The target was ADP-ribosylation factor-like 14.

Target sequence: MGVYGSKPRKQAQVLMLGLDGSGKTTLLYRLKYNESVVTVPTVGFNVETLETDRSSLGLTVWDVGGQRKMRPHWRHHYTDTAALVFVVDSWDQKRLDEACKELHRVIRDILF

Starting binder sequence: QDDDDDDKKRKMLIIILLKDENGKKLLFTFRFVNDGGKREVEYDEEDFDDDLDDDTIEIAEFLLEFLKKLV

All structures and binding effects described here were computed, and none was measured.

## Trial 1: I14V

Ile14, in the binder's first strand, rested against the target's Val87. Shortening it to valine made predicted binding weaker, and the starting design stayed the running best. The variant could not be placed reliably on the target, so the idea that the lost methyl group mattered for packing remained a guess.

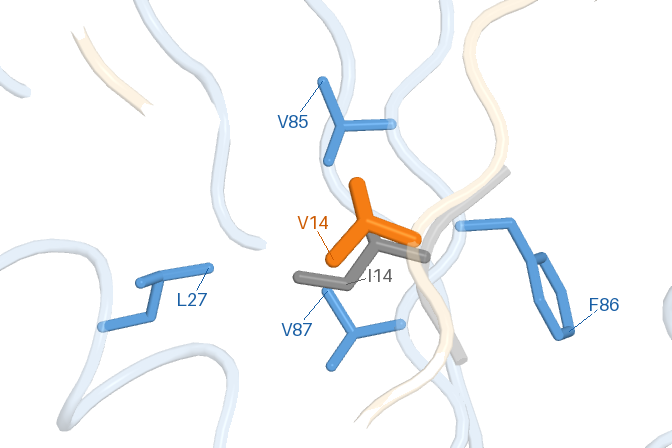
I14V near target Leu27 and Val87, with the old side chain gray, the new one orange and target residues blue. Throughout, dashed lines are the polar contacts of just the one model drawn; some don't hold up in repeat predictions, and the text doesn't count them.

## Trial 2: K11E

Lys11, early in the same strand, hydrogen-bonded through its backbone to target Ser90 and lay against Ser90 and Trp91. With glutamate there, predicted affinity rose sharply, and K11E entered the running best.

Glu11 kept the Ser90 bonds and traded packing on Trp91 for a backbone hydrogen bond to it. Binder Leu13 and Leu17 also settled against target Ser90 and Leu84, respectively. No salt bridge appeared, so the benefit probably came from better strand pairing.

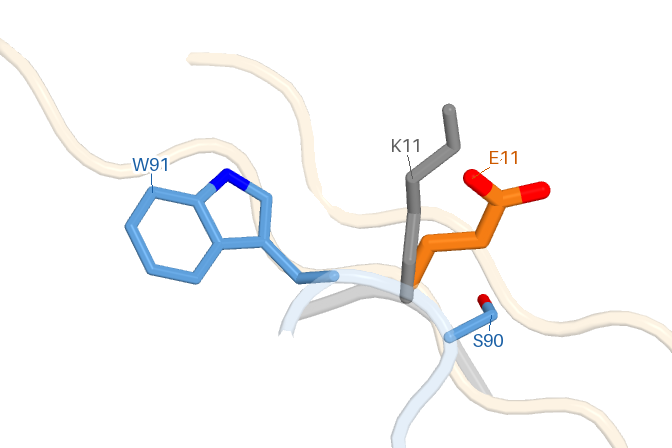
K11E beside target Ser90 and Trp91.

## Trial 3: I15Y

The binder's Ile15 paired its backbone with target Phe86 and touched helical Leu103. Tyrosine in its place caused the modelled interface to deteriorate, and isoleucine stayed. Tyr15 kept those contacts and reached target Val88, but binder Glu11 lost its Ser90 packing and Trp91 bond. In this design, the ring may have disturbed the pairing farther along.

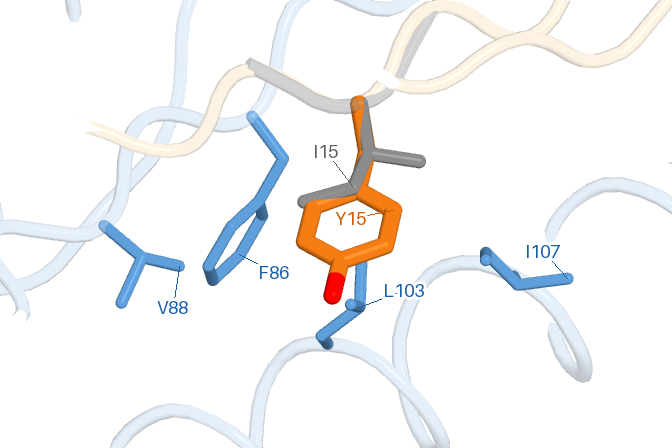
I15Y among target Phe86, Val88, Leu103 and Ile107.

## Trial 4: F62I

Phe62, on the binder's helix, contacted the target's Leu31, Leu50, Thr52 and Leu59. Swapping it for isoleucine gave stronger predicted binding, and the mutation was carried forward.

Ile62 left Leu31 and Leu50 and nestled among target Thr52, Ser55, Leu57 and Leu59. Elsewhere, binder Met12, Ile14 and Leu63 met target Gly23, Leu27 and Leu59, respectively, while some contacts faded, including binder Glu58's hydrogen bond to Thr52. A smaller hydrophobic side chain may have let the binder seat itself better.

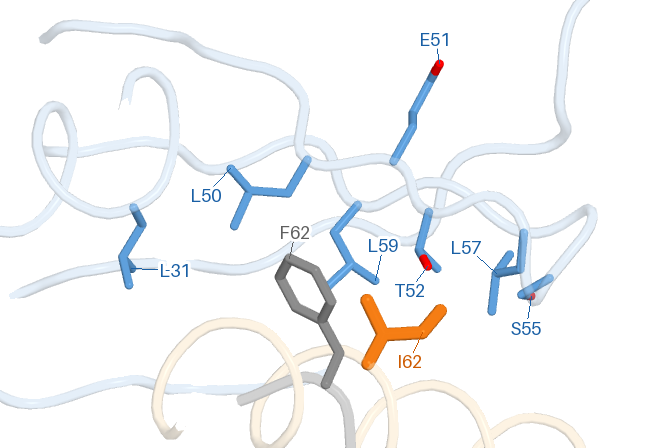
F62I with target Leu31, Leu50, Thr52, Ser55, Leu57 and Leu59.

## Trial 5: L17I and I62R

Binder Leu17, which paired with target Leu84 and leaned on Ile107 and Leu111, became isoleucine. At the same time, binder Ile62, lying among target Thr52, Ser55, Leu57 and Leu59, became arginine. Predicted affinity fell steeply, and both mutations were dropped.

No dependable bound structure emerged. Burying a charge beside leucines could have been costly, as could branching close to the backbone at position 17, but this trial could not separate the two.

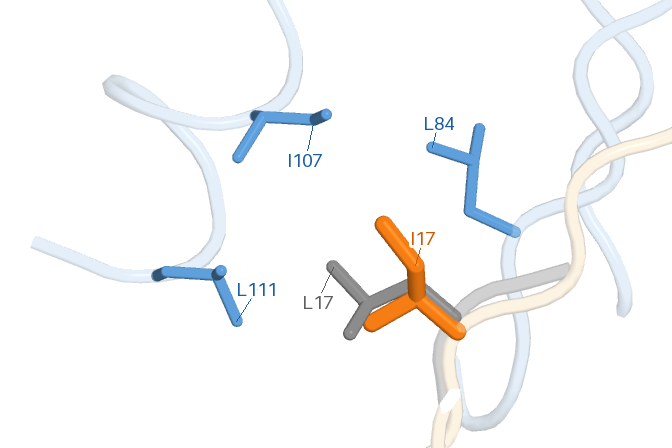
L17I near target Leu84, Ile107 and Leu111.

## Trial 6: L13H and N34E

Histidine replaced binder Leu13, which paired with target Val88 and touched Ser90. Glutamate replaced Asn34, a residue in the binder's second strand with no lasting target contact. The modelled interface improved, and both joined the running best.

His13 preserved the pairing and hydrogen-bonded to Ser90, while Glu34 formed a salt bridge with target Arg30. Either polar match could have helped.

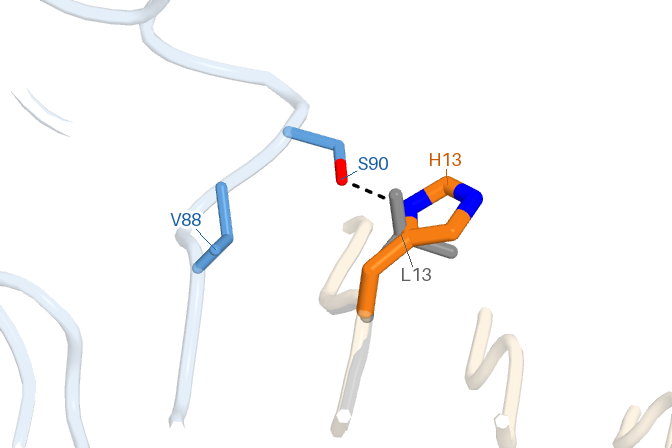
L13H beside target Val88 and Ser90.

## Trial 7: I15Y

Tyrosine was tried at binder position 15 in the updated design, where isoleucine still paired with target Phe86 and touched Leu103. Predicted binding was essentially unchanged, so Ile15 remained. The ring again reached target Val88, and binder Leu17 gained contact with target Leu84. Glu11 lost nothing this time, suggesting that tyrosine's cost depended on the surrounding sequence.

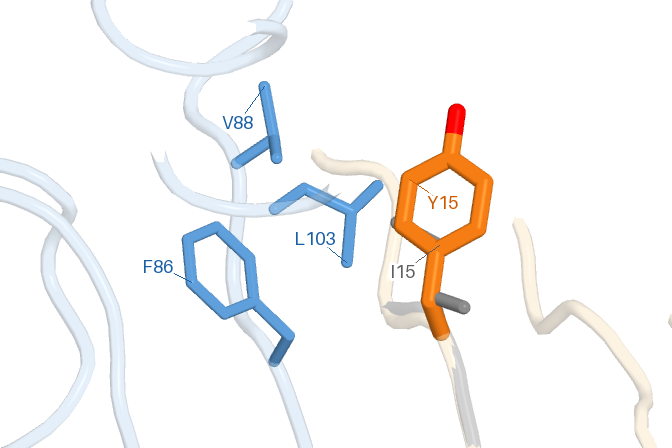
I15Y with target Phe86, Val88 and Leu103.

## Trial 8: H13L

Binder His13, hydrogen-bonded to target Ser90 and paired with Val88, reverted to leucine. Predicted affinity held steady, and the running best kept histidine. Leu13 retained the backbone pairing without the Ser90 bond, and binder Met12 touched target Leu27. With histidine apparently dispensable, Glu34 and its salt bridge became the likelier source of the gain in trial 6.

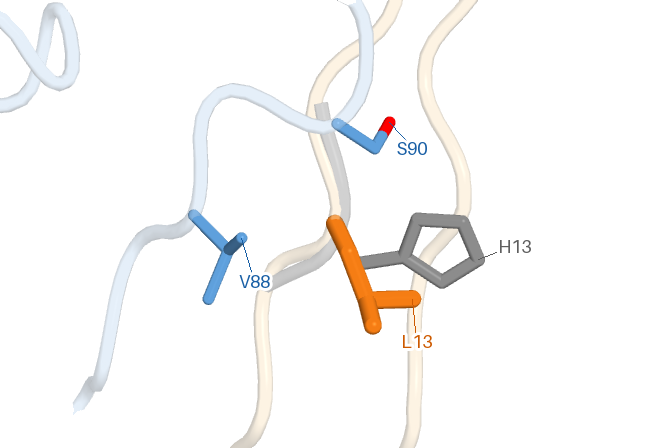
H13L next to target Val88 and Ser90.

## Trial 9: L18V

Leu18, toward the end of the binder's first strand, lay against target Ala83. Valine there made no real difference to the modelled interface and was not adopted. It still touched Ala83, so a shorter hydrophobic side chain seemed sufficient for this small partner.

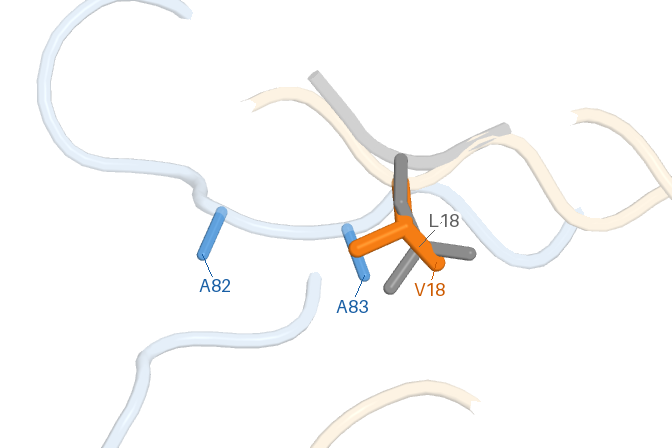
L18V near target Ala82 and Ala83.

## Trial 10: D6E

Asp6, in the binder's N-terminal loop, had no consistent contact with the target. Lengthening it to glutamate left predicted binding about level, and aspartate stayed. Glu6 also found no partner, as might be expected of a similar acid away from the interface. Binder Leu17 picked up target Leu84 and Ile110 without evident benefit.

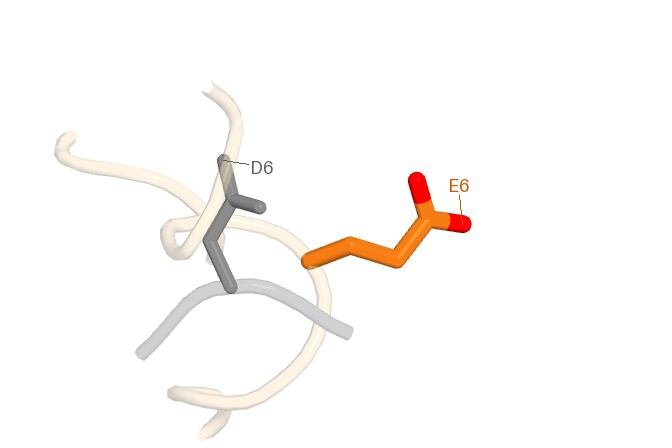
D6E, with the old binder overlaid on the new pose and no target residue close enough to draw.

## Trial 11: D55T

The binder's helical Asp55 formed a salt bridge with target Lys10. After mutation to threonine, predicted affinity was much the same, and the running best stood. Thr55 gave up the bridge and only grazed target Leu57. The charge pair apparently contributed little, perhaps because water competed for it.

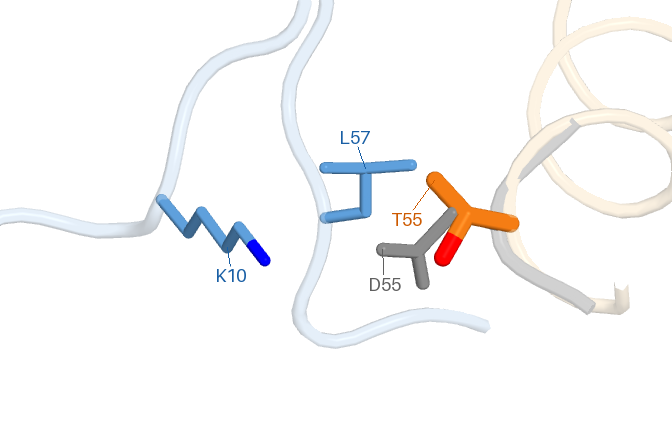
D55T with target Lys10 and Leu57.

## Trial 12: R39I

Arg39, in the binder's third strand, sat near the similarly charged Arg30 of the target. Isoleucine here weakened predicted binding and was set aside. Ile39 hardly reached Arg30, and binder Leu70 lost contact with target Leu27. Removing a repulsion would normally help, so the local contacts did not explain the result.

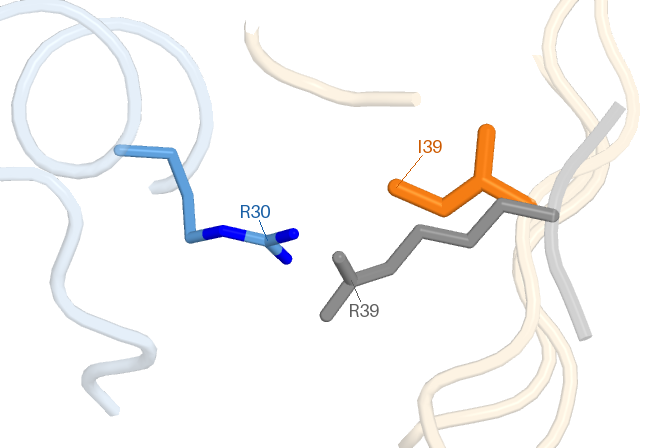
R39I beside target Arg30.

## Trial 13: E65R

Glu65, on the binder's helix, hydrogen-bonded to target Thr52 and formed a salt bridge with Arg54. Reversing its charge with arginine left the modelled interface comparable, and glutamate was retained. Arg65 lost those bonds and lay against Arg54 despite their matching charges. Packing may have offset the repulsion, or this flexible target loop may have been undemanding.

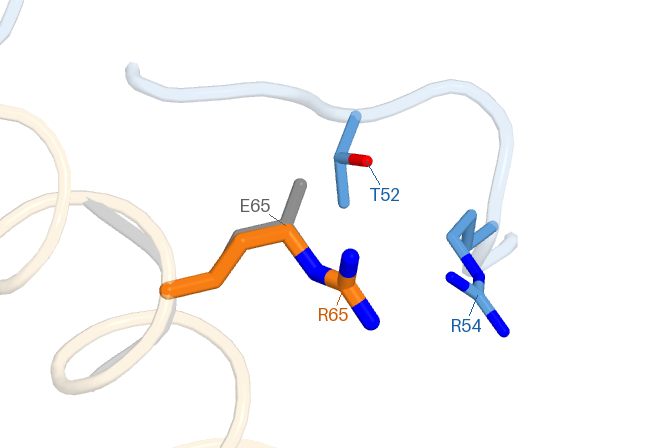
E65R near target Thr52 and Arg54.

## Trial 14: I16K

Ile16, midway along the binder's first strand, sat against target Val85. Lysine in this position made predicted binding far weaker, and the running best was unchanged.

Lys16 abandoned Val85 and hydrogen-bonded to the backbone of target Ala82. Binder Glu65 gained packing on target Thr52, but binder Lys9 and Glu11 let go of Trp91, and Met12 of Gly23. A charge at this hydrophobic site probably pulled the strand out of position.

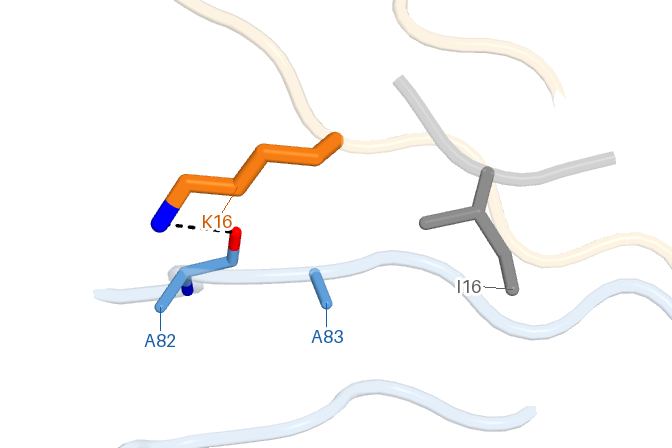
I16K near target Ala82 and Ala83, with the old binder overlaid on the new pose.

## Trial 15: K68Q

Lys68, late in the binder's helix, made no persistent target contact. Glutamine neither raised nor lowered predicted affinity appreciably, and lysine stayed. Gln68 likewise stayed clear of the target, which probably explained the tolerance, although binder Leu17 gained contact with target Leu84.

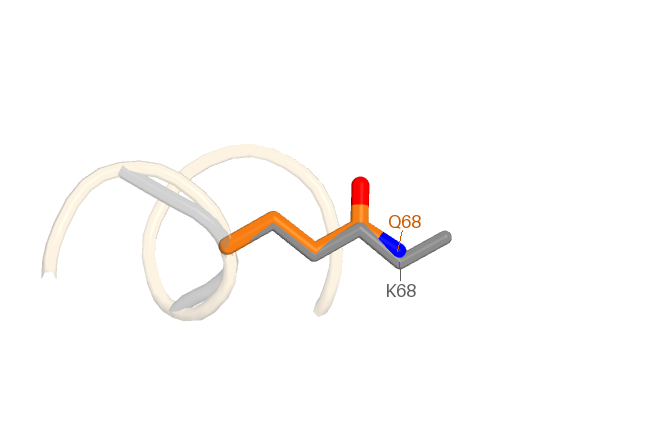
K68Q, with no target residue near enough to draw.

## Trial 16: E58Q

The binder's helical Glu58 hydrogen-bonded to target Ser55 and rested on Ser55 and Leu57. Its neutral counterpart, glutamine, gave similar predicted binding and was not carried forward. Gln58 lost the packing but kept the hydrogen bond, which apparently needed no negative charge.

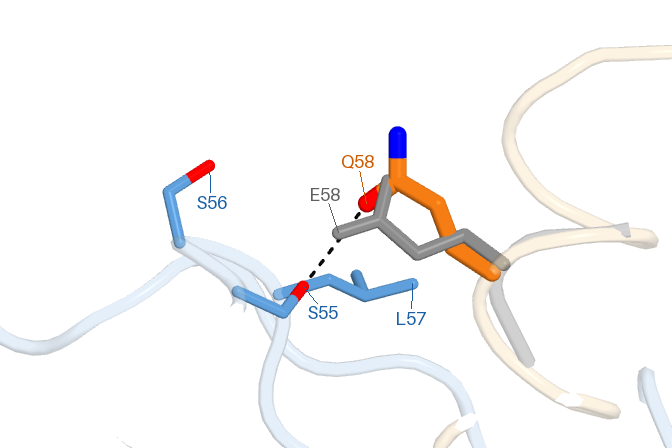
E58Q alongside target Ser55, Ser56 and Leu57.

## Trial 17: L67M

Leu67, near the end of the binder's helix, touched target Leu31. With methionine, the modelled interface was about as good, so leucine remained. Met67 still met Leu31, though binder Leu63 slipped off target Val85. Either hydrophobic side chain seemed able to cover the spot.

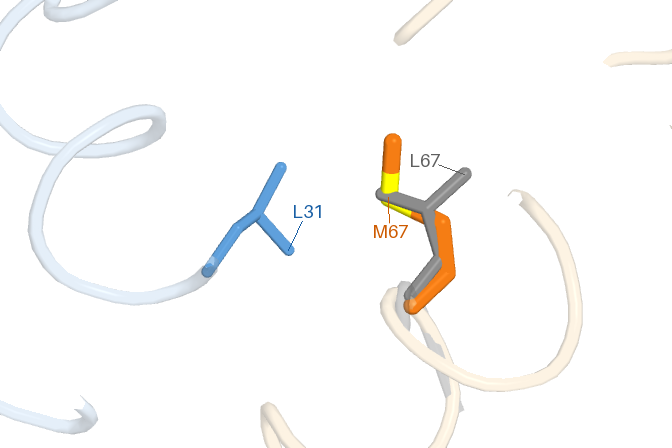
L67M against target Leu31.

## What the target wanted

The best design came from trial 6 and carried K11E, L13H, N34E and F62I. Its predicted binding was far stronger than the starting design's, and its interface was modelled with confidence.

Final binder sequence: QDDDDDDKKREMHIIILLKDENGKKLLFTFRFVEDGGKREVEYDEEDFDDDLDDDTIEIAEILLEFLKKLV

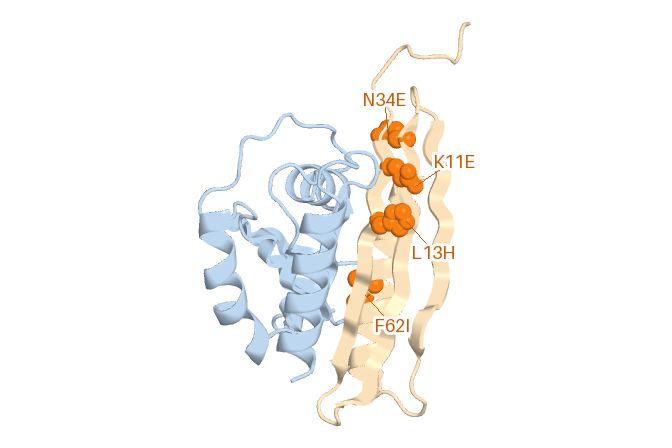
The final complex, with the target pale blue, the binder pale orange and side chains that differ from the start as orange spheres.

The predictions favored a binder strand whose backbone at positions 11, 13, 15 and 17 paired with the target's strand and loop from Leu84 to Trp91. Glutamate suited position 11 much better than lysine. The middle of the strand did best with hydrophobic residues: Ile14 against target Leu27, Ile15 against Leu103, Ile16 against Val85, and Leu17 against Ile107 and Leu111.

The binder's helix supplied another hydrophobic face. Ile59, Ile62 and Leu63 gathered around target Leu59, with isoleucine preferred to phenylalanine at 62, while Phe66, Leu67 and Leu70 covered target Leu31. An acid at binder position 34, facing target Arg30, also appeared useful. The polar contacts at binder positions 13, 55, 58 and 65 could each be altered with little predicted effect.

The computed results argued against lysine at binder position 16, L17I combined with I62R, and isoleucine at 39. Valine at 14 fared poorly in the starting design, and tyrosine at 15 was neutral at best.